# Fitting a minibinder to an antitoxin surface

How do you hold on to a surface that is part grease and part charge? That is the problem at this site on our target, an antitoxin Xre/MbcA/ParS-like toxin-binding domain-containing protein. Alanines, leucines and a methionine lie beside lysines, acidic side chains and exposed backbone. Covering nonpolar atoms generally pays, but any polar group stripped of water needs a new partner.

Here is the target: MGITPTIGTVHAETSRMDFREIVRRLNASLGAAMVSALAGAKDPKASYRWQKENGTIPSDASQARILLAHRAWMMVSDVDGEQVARQWFLGANPWLDEISPVEAIHQDRFKAVIDAAEAMSSGGYNG

And here is our starting minibinder, 73 residues long: MSEDREKILERKPGLPRRPFYRMVLERVLDYYADAGNEPTREEFLAFMGGVPFPDPDQAYRDFIEALREVARQ

Folding the sequences together gives this model.
């Protein structure tokens, strides 16, 4: 059955990206120490292990944070490009009480982060 | 101990001061201090790539200096 709310949705991410590839892309965009931190791992090298083919598997909480981060990344970068998305993740955000999205994800503020990403990508909000 | 690290990092102008980035830097510092080795410049910058360094070479030198100060304690 998979996650198929519609065929278009499955194929809009067309081939649901492997979790390890998501980690690799986030590491390339945000740096492995930052990805480890937003996921809640104290070991700053944890995300390097998560990206490896037979590497360790993060906790459920860490997986949820990584998947949420990737969703927010895609929402912003698809509209405004990767450089804007990187700055968005790292800068103080008025929708998040002036903390950054990376910090908000670390704090499990998932709905707030998605609302902020939607505001950025759909409303013409421009810093 | 974390106060000593915080003071060491405060003296390093090339390293960021925002609290979340400081926490990340302290974890990386502790990792290398515990391992007893130093990253190369390329390893450090890839590892910390999300942190916006105005001068990446200064950030690396400052990080290595901080690491050596911590190791002496």

Every structure and every change in binding that I describe is computed, not measured. Each mutant is built on the best design so far, which I call the template, and is compared with it. Mutations are always in the binder.

## Helices 2 and 3 against the target

We begin with Y21V, which I'd call a predicted winner for binding the target. The tyrosine, on helix 2, lies against target M34 and L90 and hydrogen-bonds to the L90 backbone. Valine only grazes M34, but binder V24 now settles onto that methionine. My inference is that removing the ring lets the helix seat better, outweighing the lost bond. Y21V enters the template.

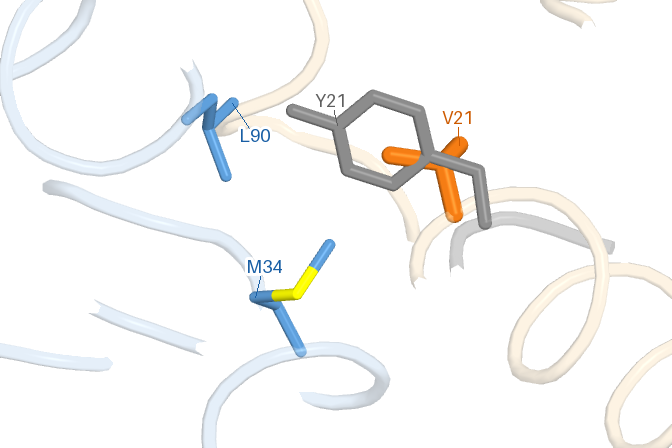
Y21V beside target M34 and L90, with the old side chain in gray, the new one in orange and target residues in blue. Dashes in these pictures mark polar contacts in a single prediction; only those that persist from model to model count as bonds in the text.

In this model, V28E/F47W appears to leave the binder far worse at binding. In the template, V28 on helix 2 and F47 on helix 3 both meet target P44. F47 also contacts target A32, A33, K45 and Y48, and forms backbone hydrogen bonds with the two alanines. The mutant has no reliable placement. A buried charge or an oversized ring could be responsible, but I can't separate them. The template stays.

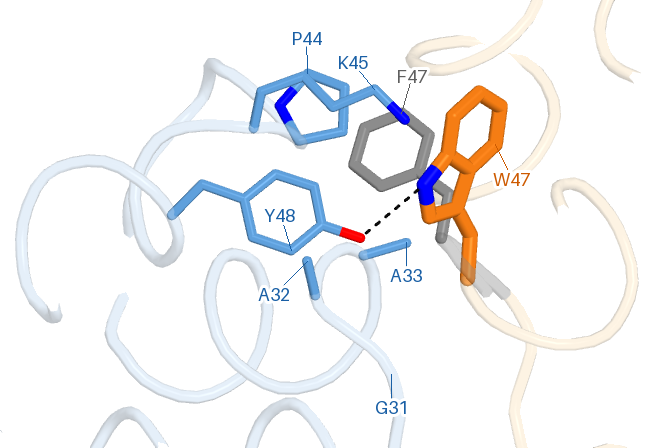
F47W with target A32, A33, P44, K45 and Y48.

With R18P/A46S, predicted engagement of the target persists about unchanged. R18, in a binder loop, hydrogen-bonds to the backbone of target L90, which proline merely brushes. On helix 3, alanine and serine at 46 both skim target G31, A32 and Y48. The arginine's bond looks dispensable, and neither mutation is kept.

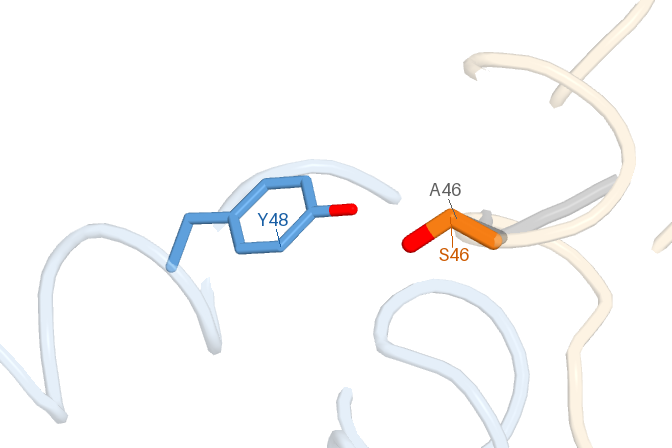
A46S near target Y48.

I'd call Y32F/A46M a loser for predicted binding. Y32, on helix 2, lightly touches target K45, while phenylalanine finds no lasting contact. Methionine at 46 still skims target G31 and Y48, but no longer A32. The missing hydroxyl or the added bulk might matter, though such faint contacts don't really explain the loss. We discard the pair.

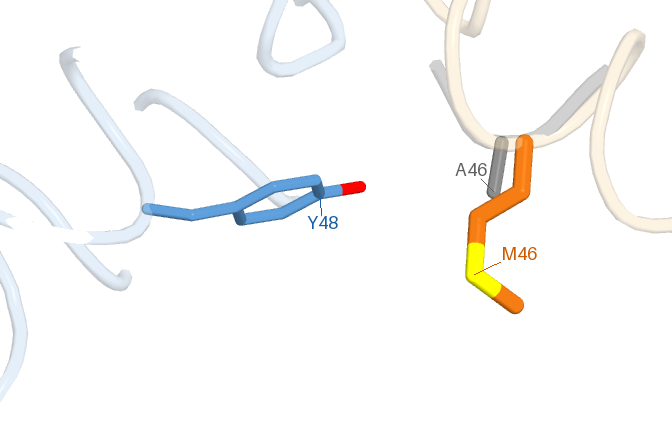
A46M near target Y48.

## Helix 2 around the target's A37

M23F/R27N appears, in the model, to make the binder better at binding. Methionine at 23 hardly reaches target A37, whereas phenylalanine rests against it. R27 leans on target K42 and hydrogen-bonds to the backbone of target A41; asparagine makes only glancing contact with those two and nearby A37 and P44. Meanwhile, binder F20 gains contact with target L38. Fuller nonpolar packing plausibly outweighs the lost bond, though neither mutation can claim the credit alone. Both join the template.

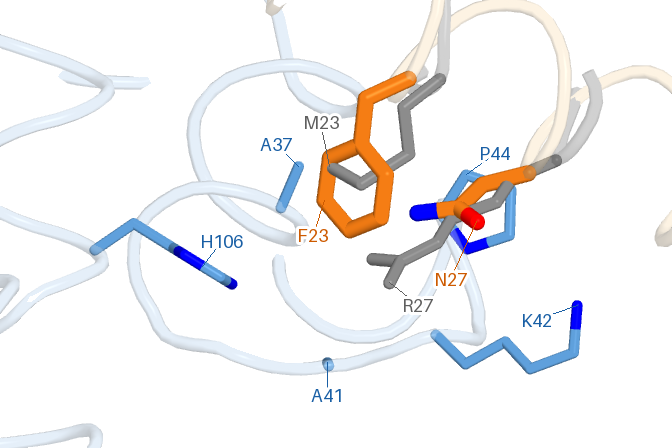
M23F/R27N with target A37, A41, K42, P44 and H106.

For F20S/V24F, computed engagement holds about level. F20 nestles among target M34, A37, L38, V102, E103 and H106. Serine gives that up to touch target L90 and hydrogen-bond to its backbone. One helical turn along, phenylalanine at 24 keeps valine's contacts with target A33 and M34 and adds A37 and L90. The new ring and the new bond may together compensate for the old ring. We stay with the template.

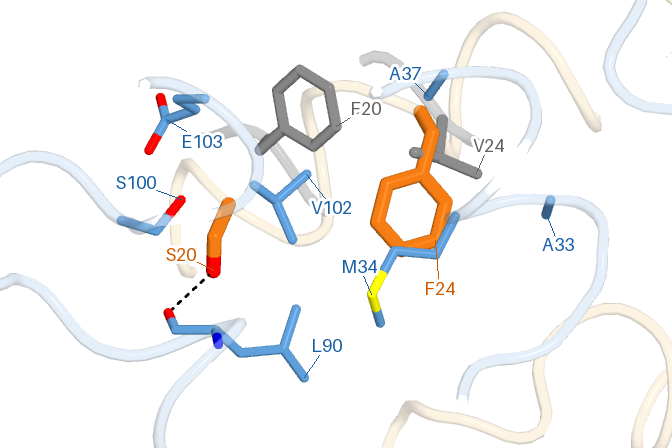
F20S/V24F with target residues including A33, M34, A37, L90 and V102.

F20N/Y32W I'd call a heavy loser for predicted binding. The template has F20 in its largely nonpolar pocket and Y32 just reaching target K45, while the mutant cannot be placed with any certainty. I suspect that a polar residue at 20 is costly when no new ring nearby covers the surface, but the tryptophan may contribute too. Neither goes forward.

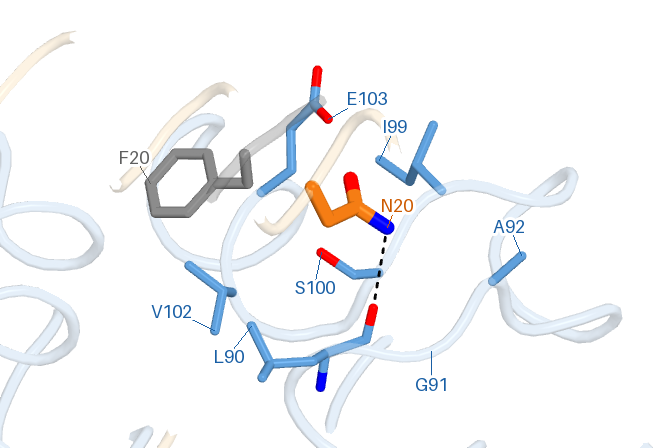
F20N with target residues including L90, G91, V102 and E103.

## Helix 3 and the loop beyond it

In this model, F47Q/G50Y seems to weaken binding. Glutamine at 47 keeps the backbone bond to target A33 and the packing against A33 and K45. It loses the bond to A32 and the packing against A32, P44 and Y48. In the loop, G50 hydrogen-bonds backbone to backbone with target L30; tyrosine instead lies against target S29 and R86. Both the lost backbone pairing and the thinner nonpolar cover are plausible causes. The template stands.

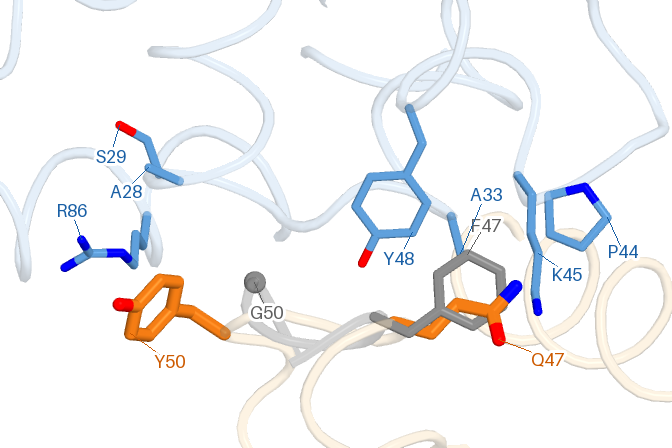
F47Q/G50Y with target residues including S29, A33, K45, Y48 and R86.

Engagement by the A46E mutant is predicted to remain much the same. Alanine skims target G31, A32 and Y48, and glutamate only G31. This position probably sits at the rim, where a charge can stay in water. We keep the alanine.

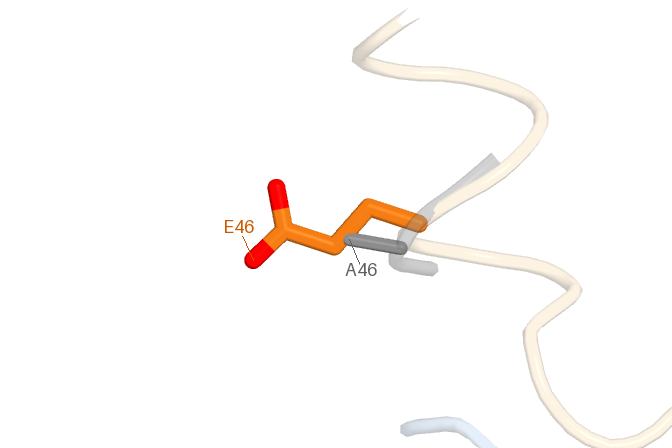
A46E, with no target residue close enough to be drawn.

I'd call D4Q/F47L a winner for modelled binding. Position 4, on helix 1, makes no sustained target contact before or after. Leucine at 47 stops packing against target A32, but keeps the backbone bonds to A32 and A33 and still fits against A33, P44, K45 and Y48. A smaller hydrophobe may sit more comfortably here, although I can't exclude an indirect effect of D4Q. The template takes both.

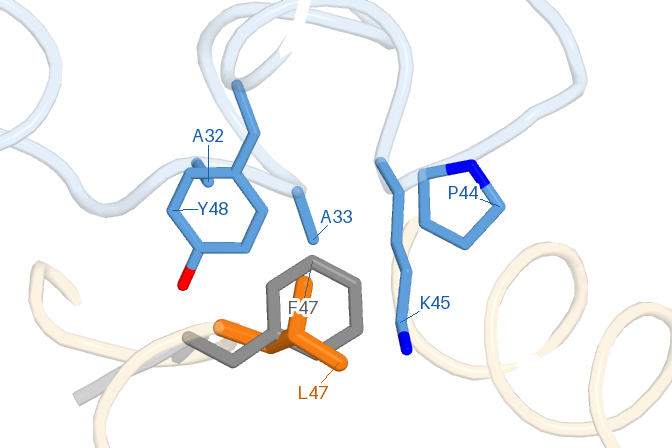
F47L among target A32, A33, P44, K45 and Y48.

## Around the rim of the site

N27D appears to leave the modelled binder no better or worse at binding. In the current template, N27 rests against target K42. Aspartate keeps that contact and adds a salt bridge. Why no gain? An exposed ion pair competes with water, so it may earn only what it costs in desolvation. Asparagine stays.

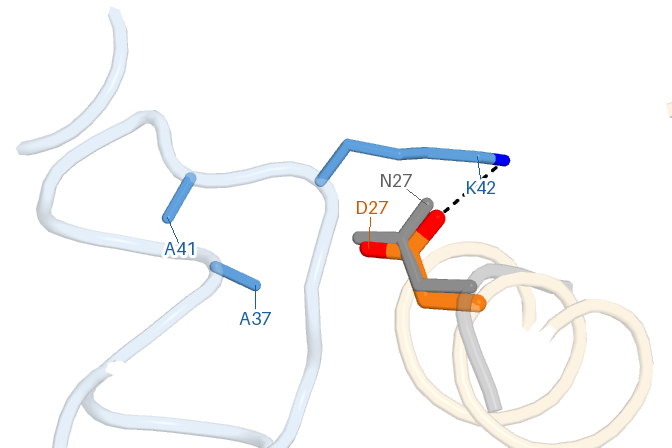
N27D beside target A37, A41 and K42.

With V51I, expected engagement is essentially unchanged. This loop valine brushes target M34 and L90, and isoleucine, one carbon larger, makes firmer contact with M34. That addition is apparently too small to matter, and we don't adopt it.

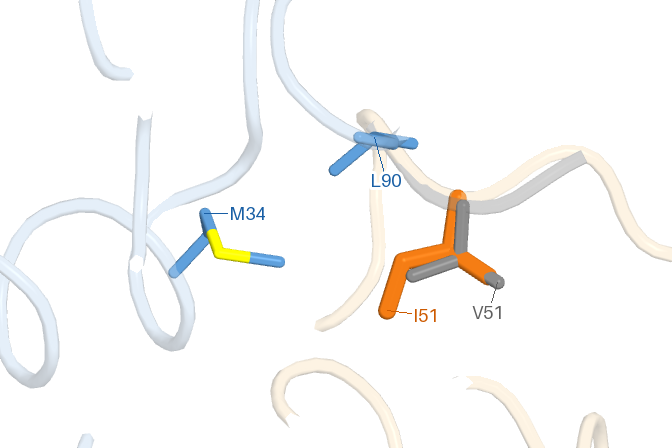
V51I beside target M34 and L90.

A46S, now on its own, I'd call neutral for predicted binding. Where alanine only skims target G31, A32 and Y48, serine this time hydrogen-bonds to Y48. Water could probably serve that tyrosine just as well. The template is unchanged.

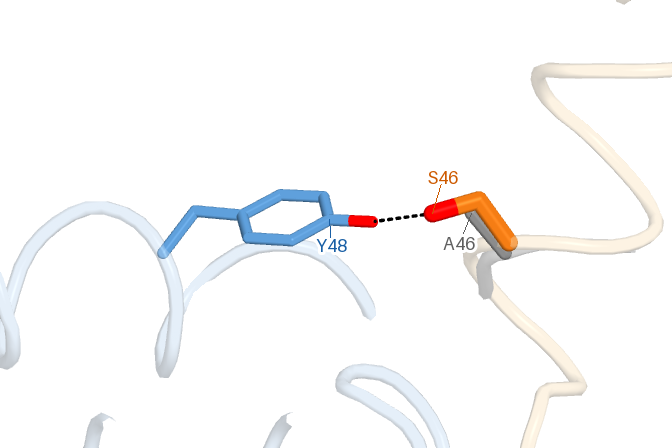
A46S with target Y48.

## The flank of helix 2 and the binder's loops

In this model, F23K/N27I appears to leave the binder much worse at binding. The template's F23 lies against target A37 and H106, and its N27 against target K42. The mutant yields no trustworthy bound arrangement. Lysine may bring a charge to a spot where it is hard to solvate, and branched isoleucine may fit poorly at 27, but both ideas are conjecture. We drop the pair.

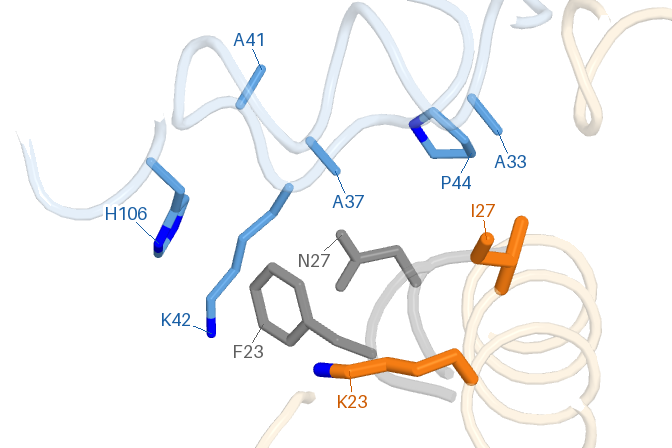
F23K/N27I laid onto the template's pose, with target residues including A37, K42, P44 and H106.

Predicted engagement by the R18D/N27M mutant stays about where it was. R18 by now only grazes target L90 and G91, and aspartate grazes L90 alone. Methionine at 27 keeps the contact with target K42 and extends to A37 and P44. The extra packing brings no evident net benefit in this pairing, so neither mutation is retained.

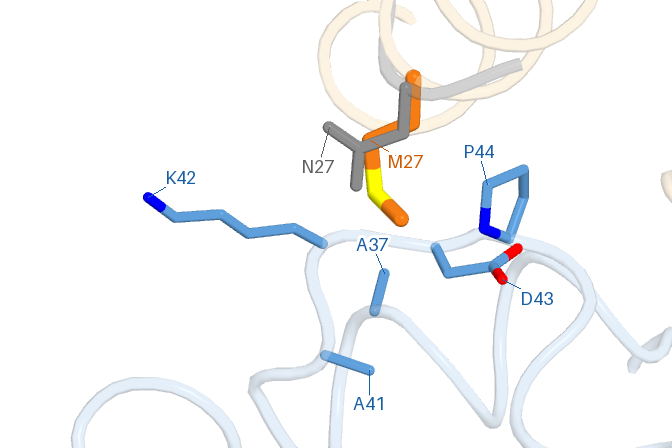
N27M with target A37, A41, K42, D43 and P44.

I'd call F23I/G49K neutral for computed binding. Isoleucine at 23 loses the ring's contacts with target A37 and H106. G49, in a loop, just touches target L30 and G31. Lysine there hydrogen-bonds to the backbone of target A28 and lies against A28 and R86, though that brings two positive charges close. Elsewhere, binder V21 gains target L90, and binder P52 gains target Q87 and L90. In return, binder F20 loses target M34, and binder L47 loses its backbone bond to target A32. The gains and losses seem to cancel, and we keep the template.

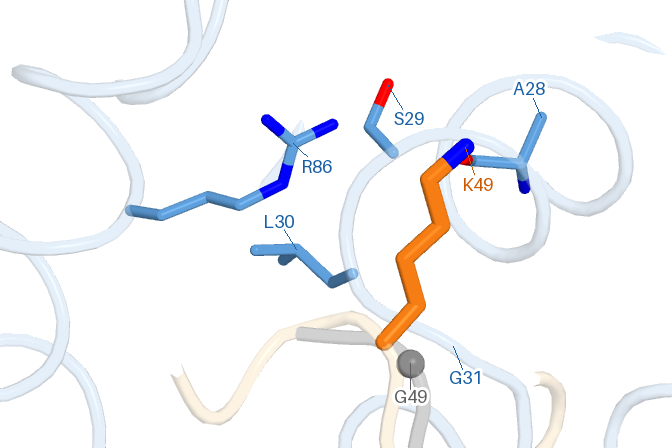
G49K with target A28, S29, L30, G31 and R86.

## The interface as a whole

The best design carries D4Q/Y21V/M23F/R27N/F47L. It is predicted to bind far better than the starting design, and its interface is modelled with confidence.

Here is its sequence: MSEQREKILERKPGLPRRPFVRFVLENVLDYYADAGNEPTREEFLALMGGVPFPDPDQAYRDFIEALREVARQ

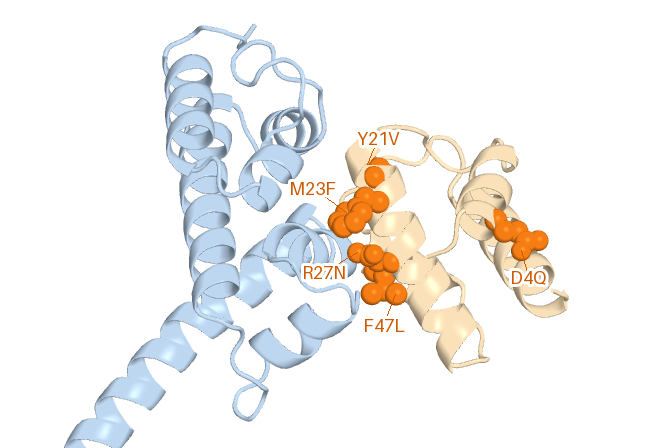
The whole final complex, with the target in pale blue, the binder in pale orange and the side chains that differ from the start as orange spheres.

So what does this target want? The predictions favor a nonpolar face on helix 2. Binder F20 fills the pocket lined by target M34, A37, L38, V102, E103 and H106. Binder F23 covers target A37 and H106, and binder V24 covers target A33 and M34. Beside them, at 21, valine is preferred to tyrosine. Farther along, binder V28 and Y31 gather around target P44, and binder Y32 hydrogen-bonds to target K45.

On helix 3 and its loop, the predictions favor backbone pairing, from binder 47 to target A32 and A33 and from binder G50 to target L30. The best design achieves this with a medium-sized hydrophobe, leucine, at 47. Binder positions 18, 27, 46 and 51 accept some variation, but an added salt bridge, hydrogen bond or bit of packing at the rim brings no clear predicted gain.

The cautions all come from paired mutations, so they are tentative. The predictions argue against a polar residue at 20 without compensating packing nearby, against lysine at 23 or glutamate at 28, against tryptophan or glutamine at 47, and against replacing binder Y32 or G50. Above all, they favor well-fitted hydrophobic side chains with the backbone pairing preserved.